Client: The target is a bacterial RNA-binding S4 domain-containing protein.

Target sequence, whose residues take no prefix: MPESGKSFNFEKTVPMRTFTLSGYPYIQLNQLMKLLGLAETGGEANLEITSGHVKVNGQVELQKRKKLFPGDRVDFNSETIIIAGE

Starting antibody Fv, numbered sequentially along each chain, heavy (H:) and light (L:): VH: EVQLVQSGAEVKKPGESLKISCKGSGYTSTDYQYGWVRQMPGKGLEWMGEIYLKNSYTEYSPSFQGQVTISADKSITTAYLQWSSLKASDTAMYYCARLEGSDAGTFESWGQGTLVTVSS VL: DIVMTQTPLSSPVTLGQPASISCRSSQSLEGFLGKTFLSWLQQRPGQPPRLLIYEASKRFSGVPDRFSGSGAGTDFTLKISRVEAEDVGVYYCMQGLEDPFTFGGGTKVEIK

Predicted complex (target, then binder):
């Protein structure tokens, strides 16, 4: 959300994607990255996660099988993914 | 095909240290996760933890955290399981097993096992 | 931790007859898109475990078609349609959904 009183000319829009769980209770972090093409293979997803390159809710996440629920935010390579229930 | 070859059987006394190994062969990649599984005599299987050889990231079962050290030497595609001070209760068969890179939570390849006997 | 409960503990079976092994998990093993993180392993006497079934119902390469898996959610079954002498051993279910991975207590299949 833009802040009142700040110039938007200095802030680029961060690419954001919404991932919809479609009624499933969660998705694991490594599965999300593979499914969305953020990594080509599960091994590449695991490497990126365990190397500290992925954030969940603003913090570096090292657990490759971390459960992601509606409302969770994933940041990787200047992309932001928001998890939604539907 | 990937093969997992473990180091040979060990007979130890309480208080001694030990490091056993699991070497992958049939490929040169380090993109696999290797798990360690304990089987106490006459008992079932217990997952101890795993390591991703490419970056040495380790995870431990809470039951084994602080009890053992899992490590790797990626240059020789080898994972290790290590005790600083063995107990008689560590007497067991120890298997290494490989998780497929798709991370399906499935152990499709198993080593032959390393029998560790700890007795006075 | 996800608790895996197997029944029976021992399954003596007449050669050529079916065997059925039950596994129940303390929480659903269903992940995204209905993928089920349940495996079945066989351990023959004196041998390491080997994978039989993954994703609850998929036979691993080289596993005879007399082995079949079924179930969803928290209830799973391994069936051997006609038990052969080489099927003697201990069978384990395993969940691979979350750390720590956990196993059932095992079911010993033996010829009576």

Consultant: All structures and outcomes here are computed predictions, unchecked by experiment.

Client: Is H:N55D, in CDR-H2, likely to strengthen binding?

Consultant: No, it probably weakens it greatly. H:N55 hydrogen-bonds to T50 and S51, including the T50 backbone, whereas the aspartate candidate cannot be placed reliably on the target. An amide can donate hydrogen bonds and a carboxylate cannot, so this site may need a donor.

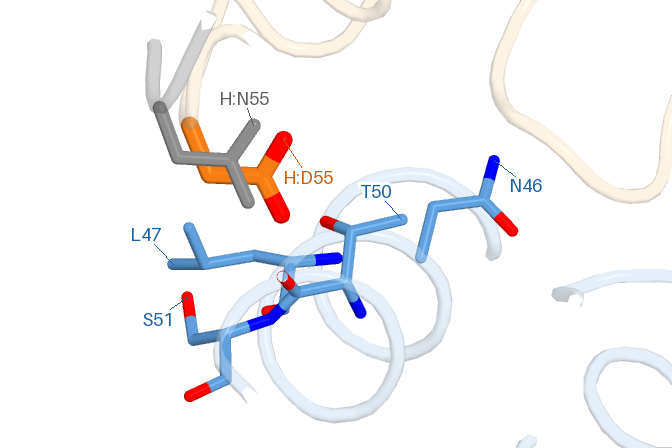
H:N55D overlaid on the parent's pose near N46, L47, T50 and S51, with the old side chain gray, the new one orange and target residues blue. Here and below, any dashes link polar atoms that lie close in one sampled model; the description keeps to bonds found in a majority of the models.

Client: What's the binding verdict on L:L33I, in CDR-L1?

Consultant: Indifferent: no real change is predicted. The leucine grazes Y24, while isoleucine rests against L35. Trading one hydrophobic contact for another seems to gain nothing, so the parent sequence stays.

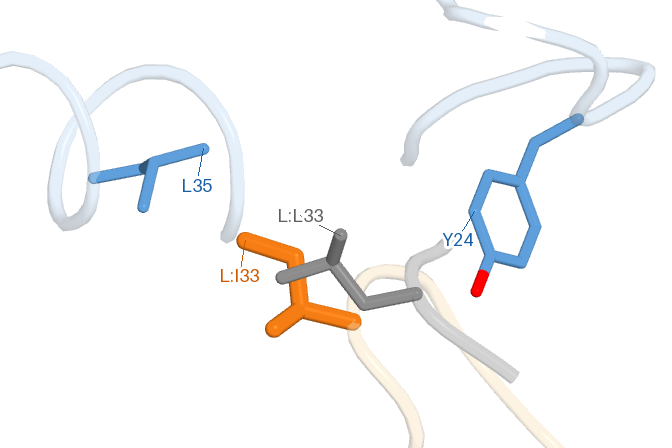
L:L33I beside target Y24 and L35.

Client: Is H:Y57R, in CDR-H2, an upgrade?

Consultant: No, a predicted downgrade. The tyrosine lies against T50 and L62, and with arginine the binding pose becomes uncertain. A flexible, charged side chain is probably a poor substitute for a flat ring on that patch.

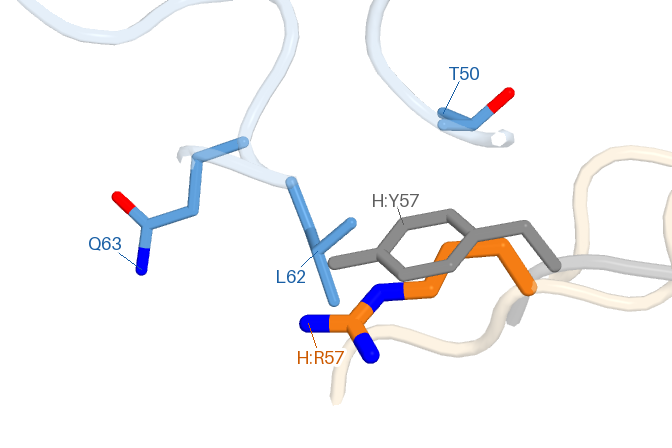
H:Y57R with target T50, L62 and Q63.

Client: Would you expect L:K35A, in CDR-L1, to help the antibody engage the target?

Consultant: No, predicted engagement seems unaffected. The lysine only brushes Q31, and alanine makes no lasting contact. Nearby, L:F32 gains a backbone hydrogen bond to Q31 and L:L33 meets L35, but H:E59 loses its salt bridge to R65 and H:G101 its backbone bond to G43. These shifts may cancel, and the lysine stays.

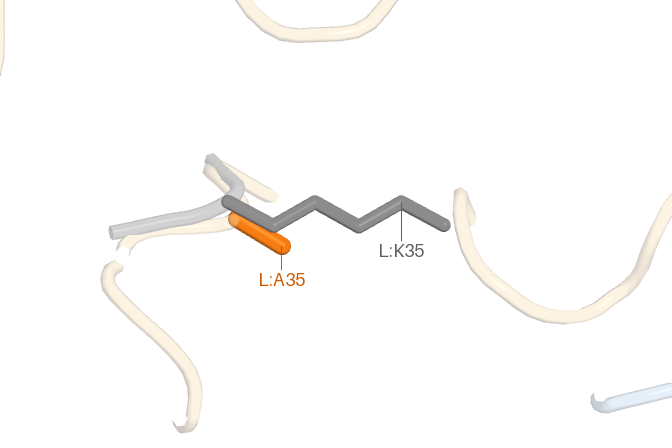
L:K35A, with the parent overlaid on the new pose and no target residue close enough to draw.

Client: Would the H:Y57S candidate bind less well than the parent sequence?

Consultant: Yes, less well, by prediction. No dependable pose emerges. Serine keeps a hydroxyl but lacks the ring that covers T50 and L62, which suggests that a hydroxyl alone is not enough.

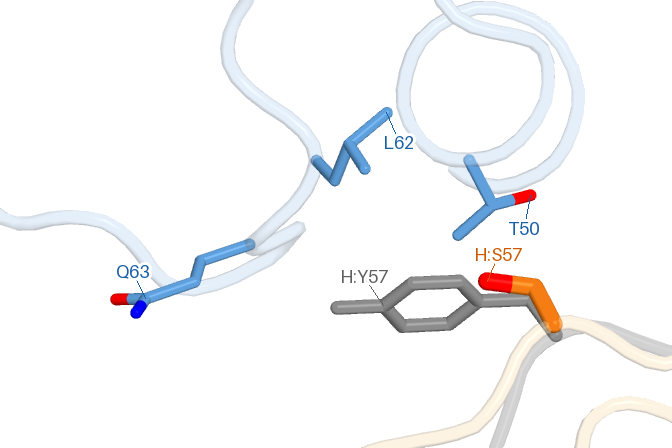
H:Y57S near target T50, L62 and Q63.

Client: Does L:F32N, in CDR-L1, weaken or strengthen the association?

Consultant: It is predicted to weaken it. L:F32 nestles among F19, L21, Y24, I27 and L35, a hydrophobic cluster on the target. With asparagine, the antibody has no convincing placement, presumably because a small polar amide cannot fill that greasy space.

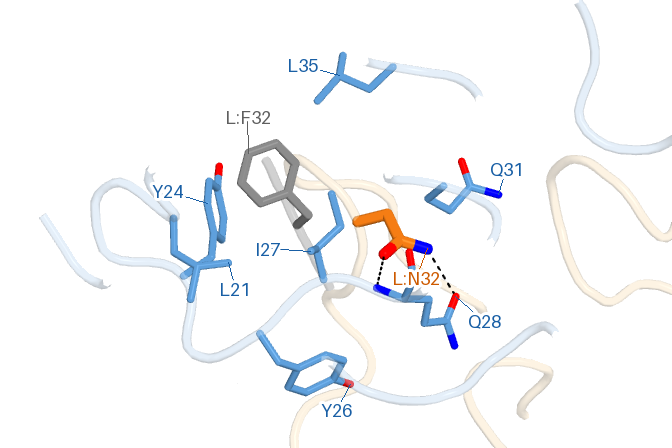
L:F32N among target L21, Y24, I27, L35 and their neighbours.

Client: Is H:Q33Y, in CDR-H1, likely to strengthen binding?

Consultant: No, it is probably neutral. Either side chain leans on K64. H:S102 picks up contact with G42, and L:F32 and L:L33 with Q31, while the backbone bond from H:G101 to G43 disappears. The ring appears to offer no net advantage, so the parent sequence is still the starting one.

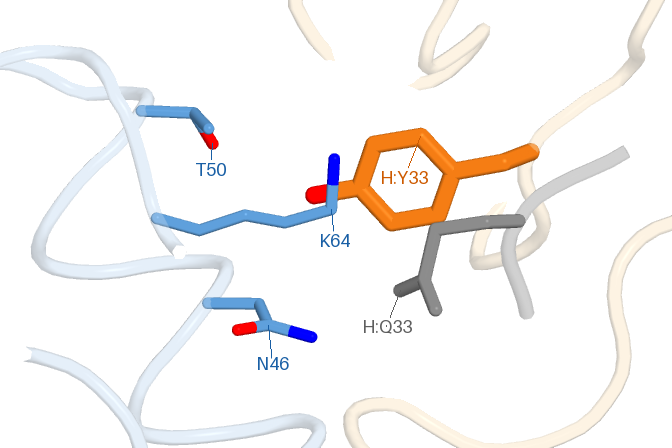
H:Q33Y with target N46, T50 and K64.

Client: What's the binding verdict on H:A104D, in CDR-H3?

Consultant: Favorable: stronger binding is predicted, and this becomes the parent sequence. Neither alanine nor aspartate touches the target consistently, so contacts do not explain the gain. One possibility is longer-range attraction to a site bearing K34, K64, R65 and K67.

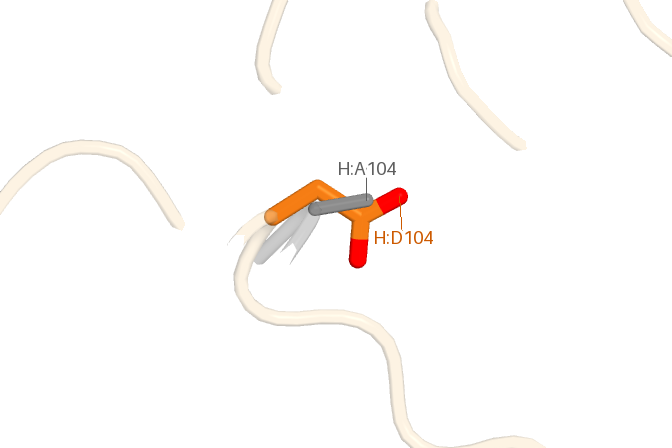
H:A104D, with no target residue near enough to show.

Client: Is H:K54I, in CDR-H2, an upgrade?

Consultant: No, more of a sidegrade in the predictions, and it is not adopted here. Both residues sit against L47. The hydrocarbon stretch of lysine may serve that contact about as well as isoleucine does.

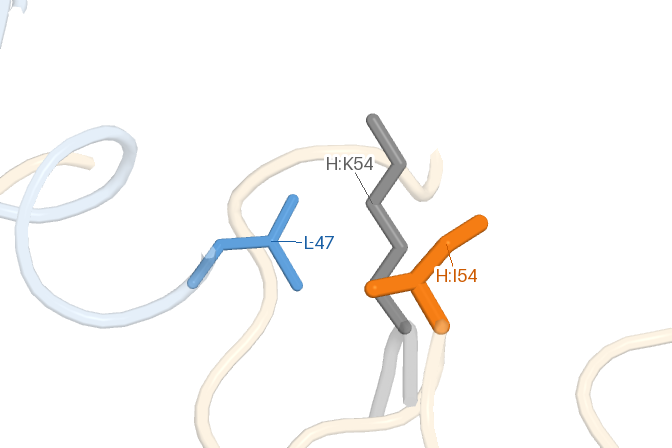
H:K54I beside target L47.

Client: Would you expect L:F37H, in CDR-L1, to help engagement?

Consultant: No, it is expected to hinder it. Phenylalanine skims Q28 and Q31, and histidine only Q31. New hydrogen bonds from H:Q33 to K64 and L:E98 to Y26 do not rescue the candidate. Such faint contacts at the changed position explain little, though a smaller, more polar ring might support the loop less well.

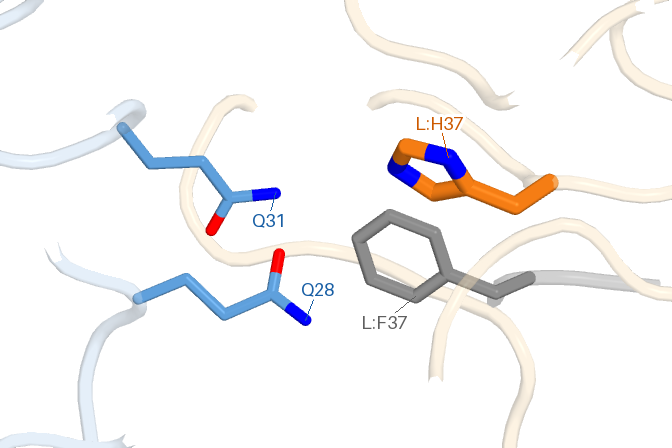
L:F37H near target Q28 and Q31.

Client: Would H:G105D, in CDR-H3, bind less well than the parent sequence?

Consultant: No, it is predicted to bind better, and it joins H:A104D in the parent sequence. Glycine has no stable contact, and aspartate only just reaches R65. Around it, however, the H:D103 backbone now hydrogen-bonds to N46, H:D104 gains a backbone hydrogen bond with R65, and L:D99 forms a salt bridge with K64. Replacing flexible glycine may settle the loop while adding charge that suits this basic surface.

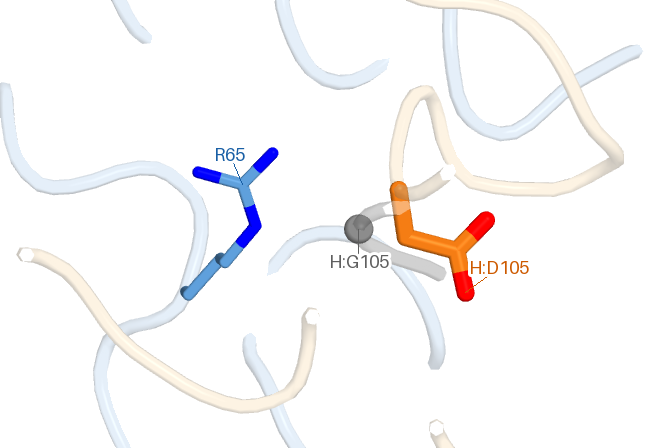
H:G105D beside target R65.

Client: Does H:Y57T weaken or strengthen the association?

Consultant: It weakens it sharply, as modelled. Threonine contacts L47 instead of T50 and L62, and its neighbours rearrange. H:Y52 trades N46 for G43, H:K54 leaves L47, H:N55 meets L47 but loses its hydrogen bond to T50, and H:E59 presses against K64. The tyrosine ring may therefore help position all of CDR-H2.

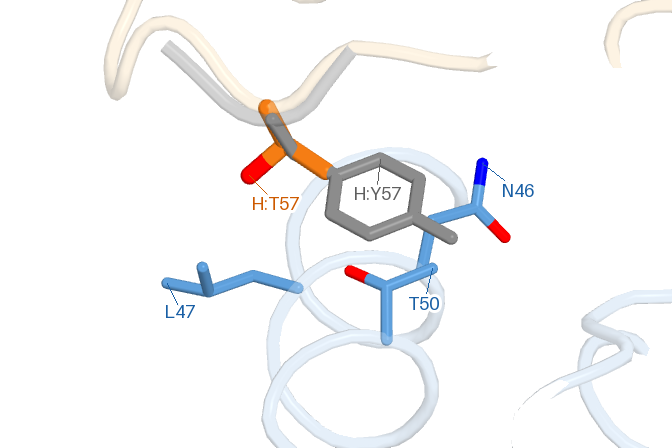
H:Y57T near target N46, L47 and T50, with the parent overlaid on the new pose.

Client: Is H:D103E, in CDR-H3, likely to strengthen binding?

Consultant: No, probably neutral, so aspartate stays. It has a salt bridge with K34 and a backbone hydrogen bond to N46, whereas the longer glutamate merely brushes K34 and G42. New packing of H:D104 against G42 may compensate, or the salt bridge may contribute little.

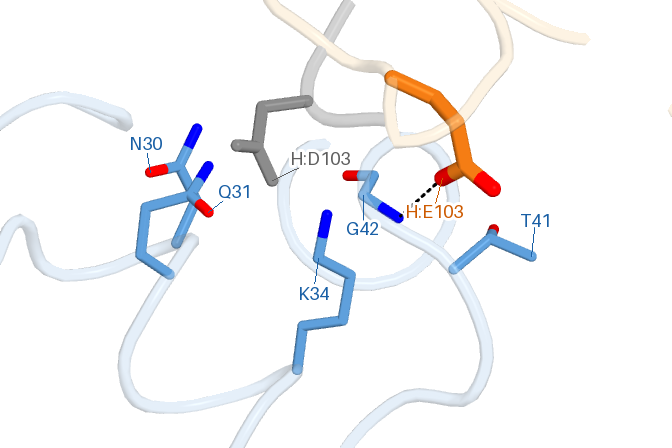
H:D103E with target N30, Q31, K34, T41 and G42.

Client: What's the binding verdict on H:K54I, now that the parent sequence carries H:A104D/H:G105D?

Consultant: Favorable: binding is computed to be stronger, and the change is carried forward. Isoleucine touches L47 more lightly than lysine does, so that contact is no explanation. Elsewhere, H:Y57 gains a hydrogen bond to the L62 backbone, H:D103 a backbone bond with R65, and H:D104 a bond to N46, although L:D99 loses its salt bridge to K64. Since the same change is neutral without H:G105D, its benefit may be indirect and depend on how CDR-H3 sits.

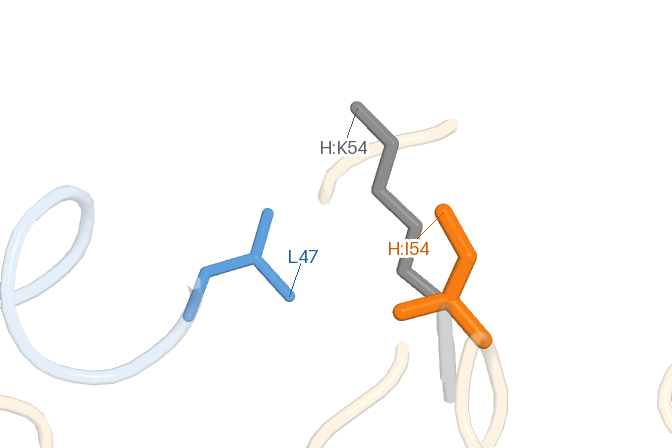
H:K54I next to target L47.

Client: Is H:S102E, in CDR-H3, an upgrade?

Consultant: No, a predicted sidegrade, so serine remains. Both residues bond through their backbone to the backbone of G42 and G43. Glutamate adds packing against K34 and T41 and a salt bridge with K34, but the cost of immobilizing it and stripping away its water may offset these.

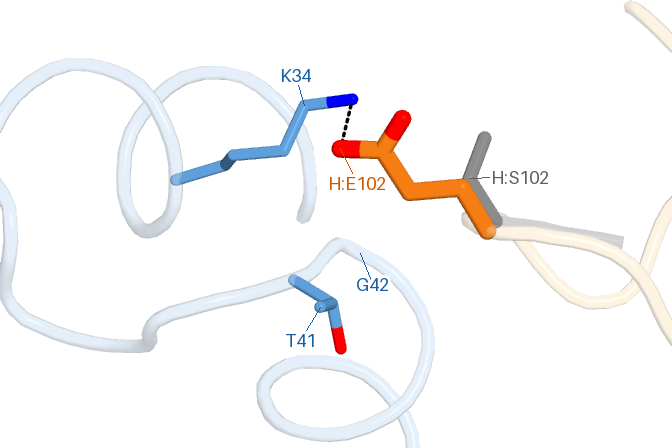
H:S102E with target K34, T41 and G42.

Client: Would you expect L:F101R, in CDR-L3, to help engagement?

Consultant: No, the prediction is that it hinders it. Phenylalanine gives R65 an uncharged surface to rest on. Arginine instead puts a positive charge close to K64 and R65, which probably repel it.

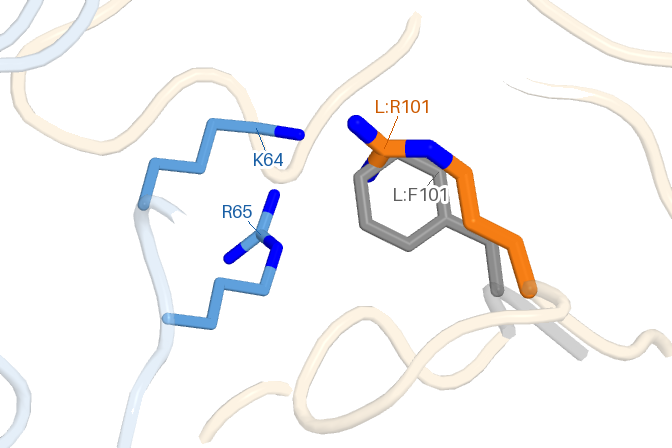
L:F101R near target K64 and R65.

Client: Would the L:L33V candidate bind less well than the parent sequence?

Consultant: Yes, it is expected to bind less well. In this parent, the CDR-L1 leucine contacts both K34 and L35, and valine keeps only L35. Isoleucine also contacts just L35 yet is neutral in the starting sequence, so valine's smaller size or the different parent may account for the loss.

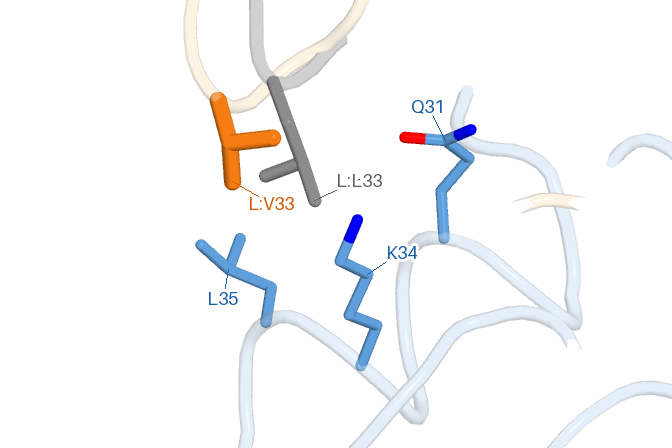
L:L33V with target Q31, K34 and L35.

Client: Does H:Y57K weaken or strengthen the association?

Consultant: It is predicted to weaken it severely. Lysine still meets T50 but gives up both the packing and the backbone hydrogen bond at L62. H:D103 also loses its bond to N46, and L:L33 comes away from K34 and L35, while L:F37 gains contact with Q28. As with arginine, length apparently cannot replace the ring.

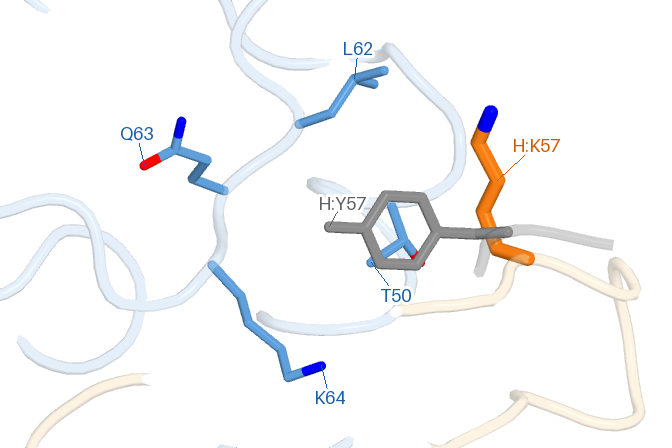
H:Y57K near target T50, L62, Q63 and K64.

Client: Which candidate comes out best overall?

Consultant: The one carrying H:K54I/H:A104D/H:G105D, which is predicted to bind far better than the start.

Its sequence is: VH: EVQLVQSGAEVKKPGESLKISCKGSGYTSTDYQYGWVRQMPGKGLEWMGEIYLINSYTEYSPSFQGQVTISADKSITTAYLQWSSLKASDTAMYYCARLEGSDDDTFESWGQGTLVTVSS VL: DIVMTQTPLSSPVTLGQPASISCRSSQSLEGFLGKTFLSWLQQRPGQPPRLLIYEASKRFSGVPDRFSGSGAGTDFTLKISRVEAEDVGVYYCMQGLEDPFTFGGGTKVEIK

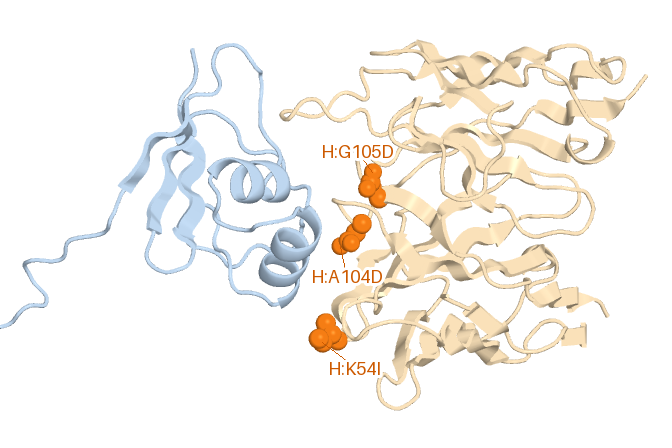
The whole final complex, with the target pale blue, the antibody pale orange and the side chains of H:K54I/H:A104D/H:G105D as orange spheres.

Client: What does this target want from a binder?

Consultant: The predictions favor aromatic side chains at the main packing sites: H:Y57 against T50 and L62, L:F32 among F19, Y24, I27 and L35, and L:F101 against R65. They also favor an amide at H:N55 for hydrogen bonds to T50 and S51, a leucine-sized hydrophobic residue at L:L33, and phenylalanine over histidine at L:F37.

Around these, the predictions favor an acidic surface. In the final model, H:E50 and H:E59 pair with K64, L:D99 with R65, L:E98 with K67, and H:D103 with K34, though of these only H:D103 is varied, with little effect. Aspartates at H:D104 and H:D105 help, possibly through overall charge and the backbone bonding of CDR-H3, and once both are present H:I54 is preferred to lysine.

They argue against replacing those aromatic rings with small polar or positively charged residues, especially a positive charge beside K64 and R65. Acid is not welcome everywhere either: it is very costly at H:N55 and brings no gain at H:S102, despite an added salt bridge.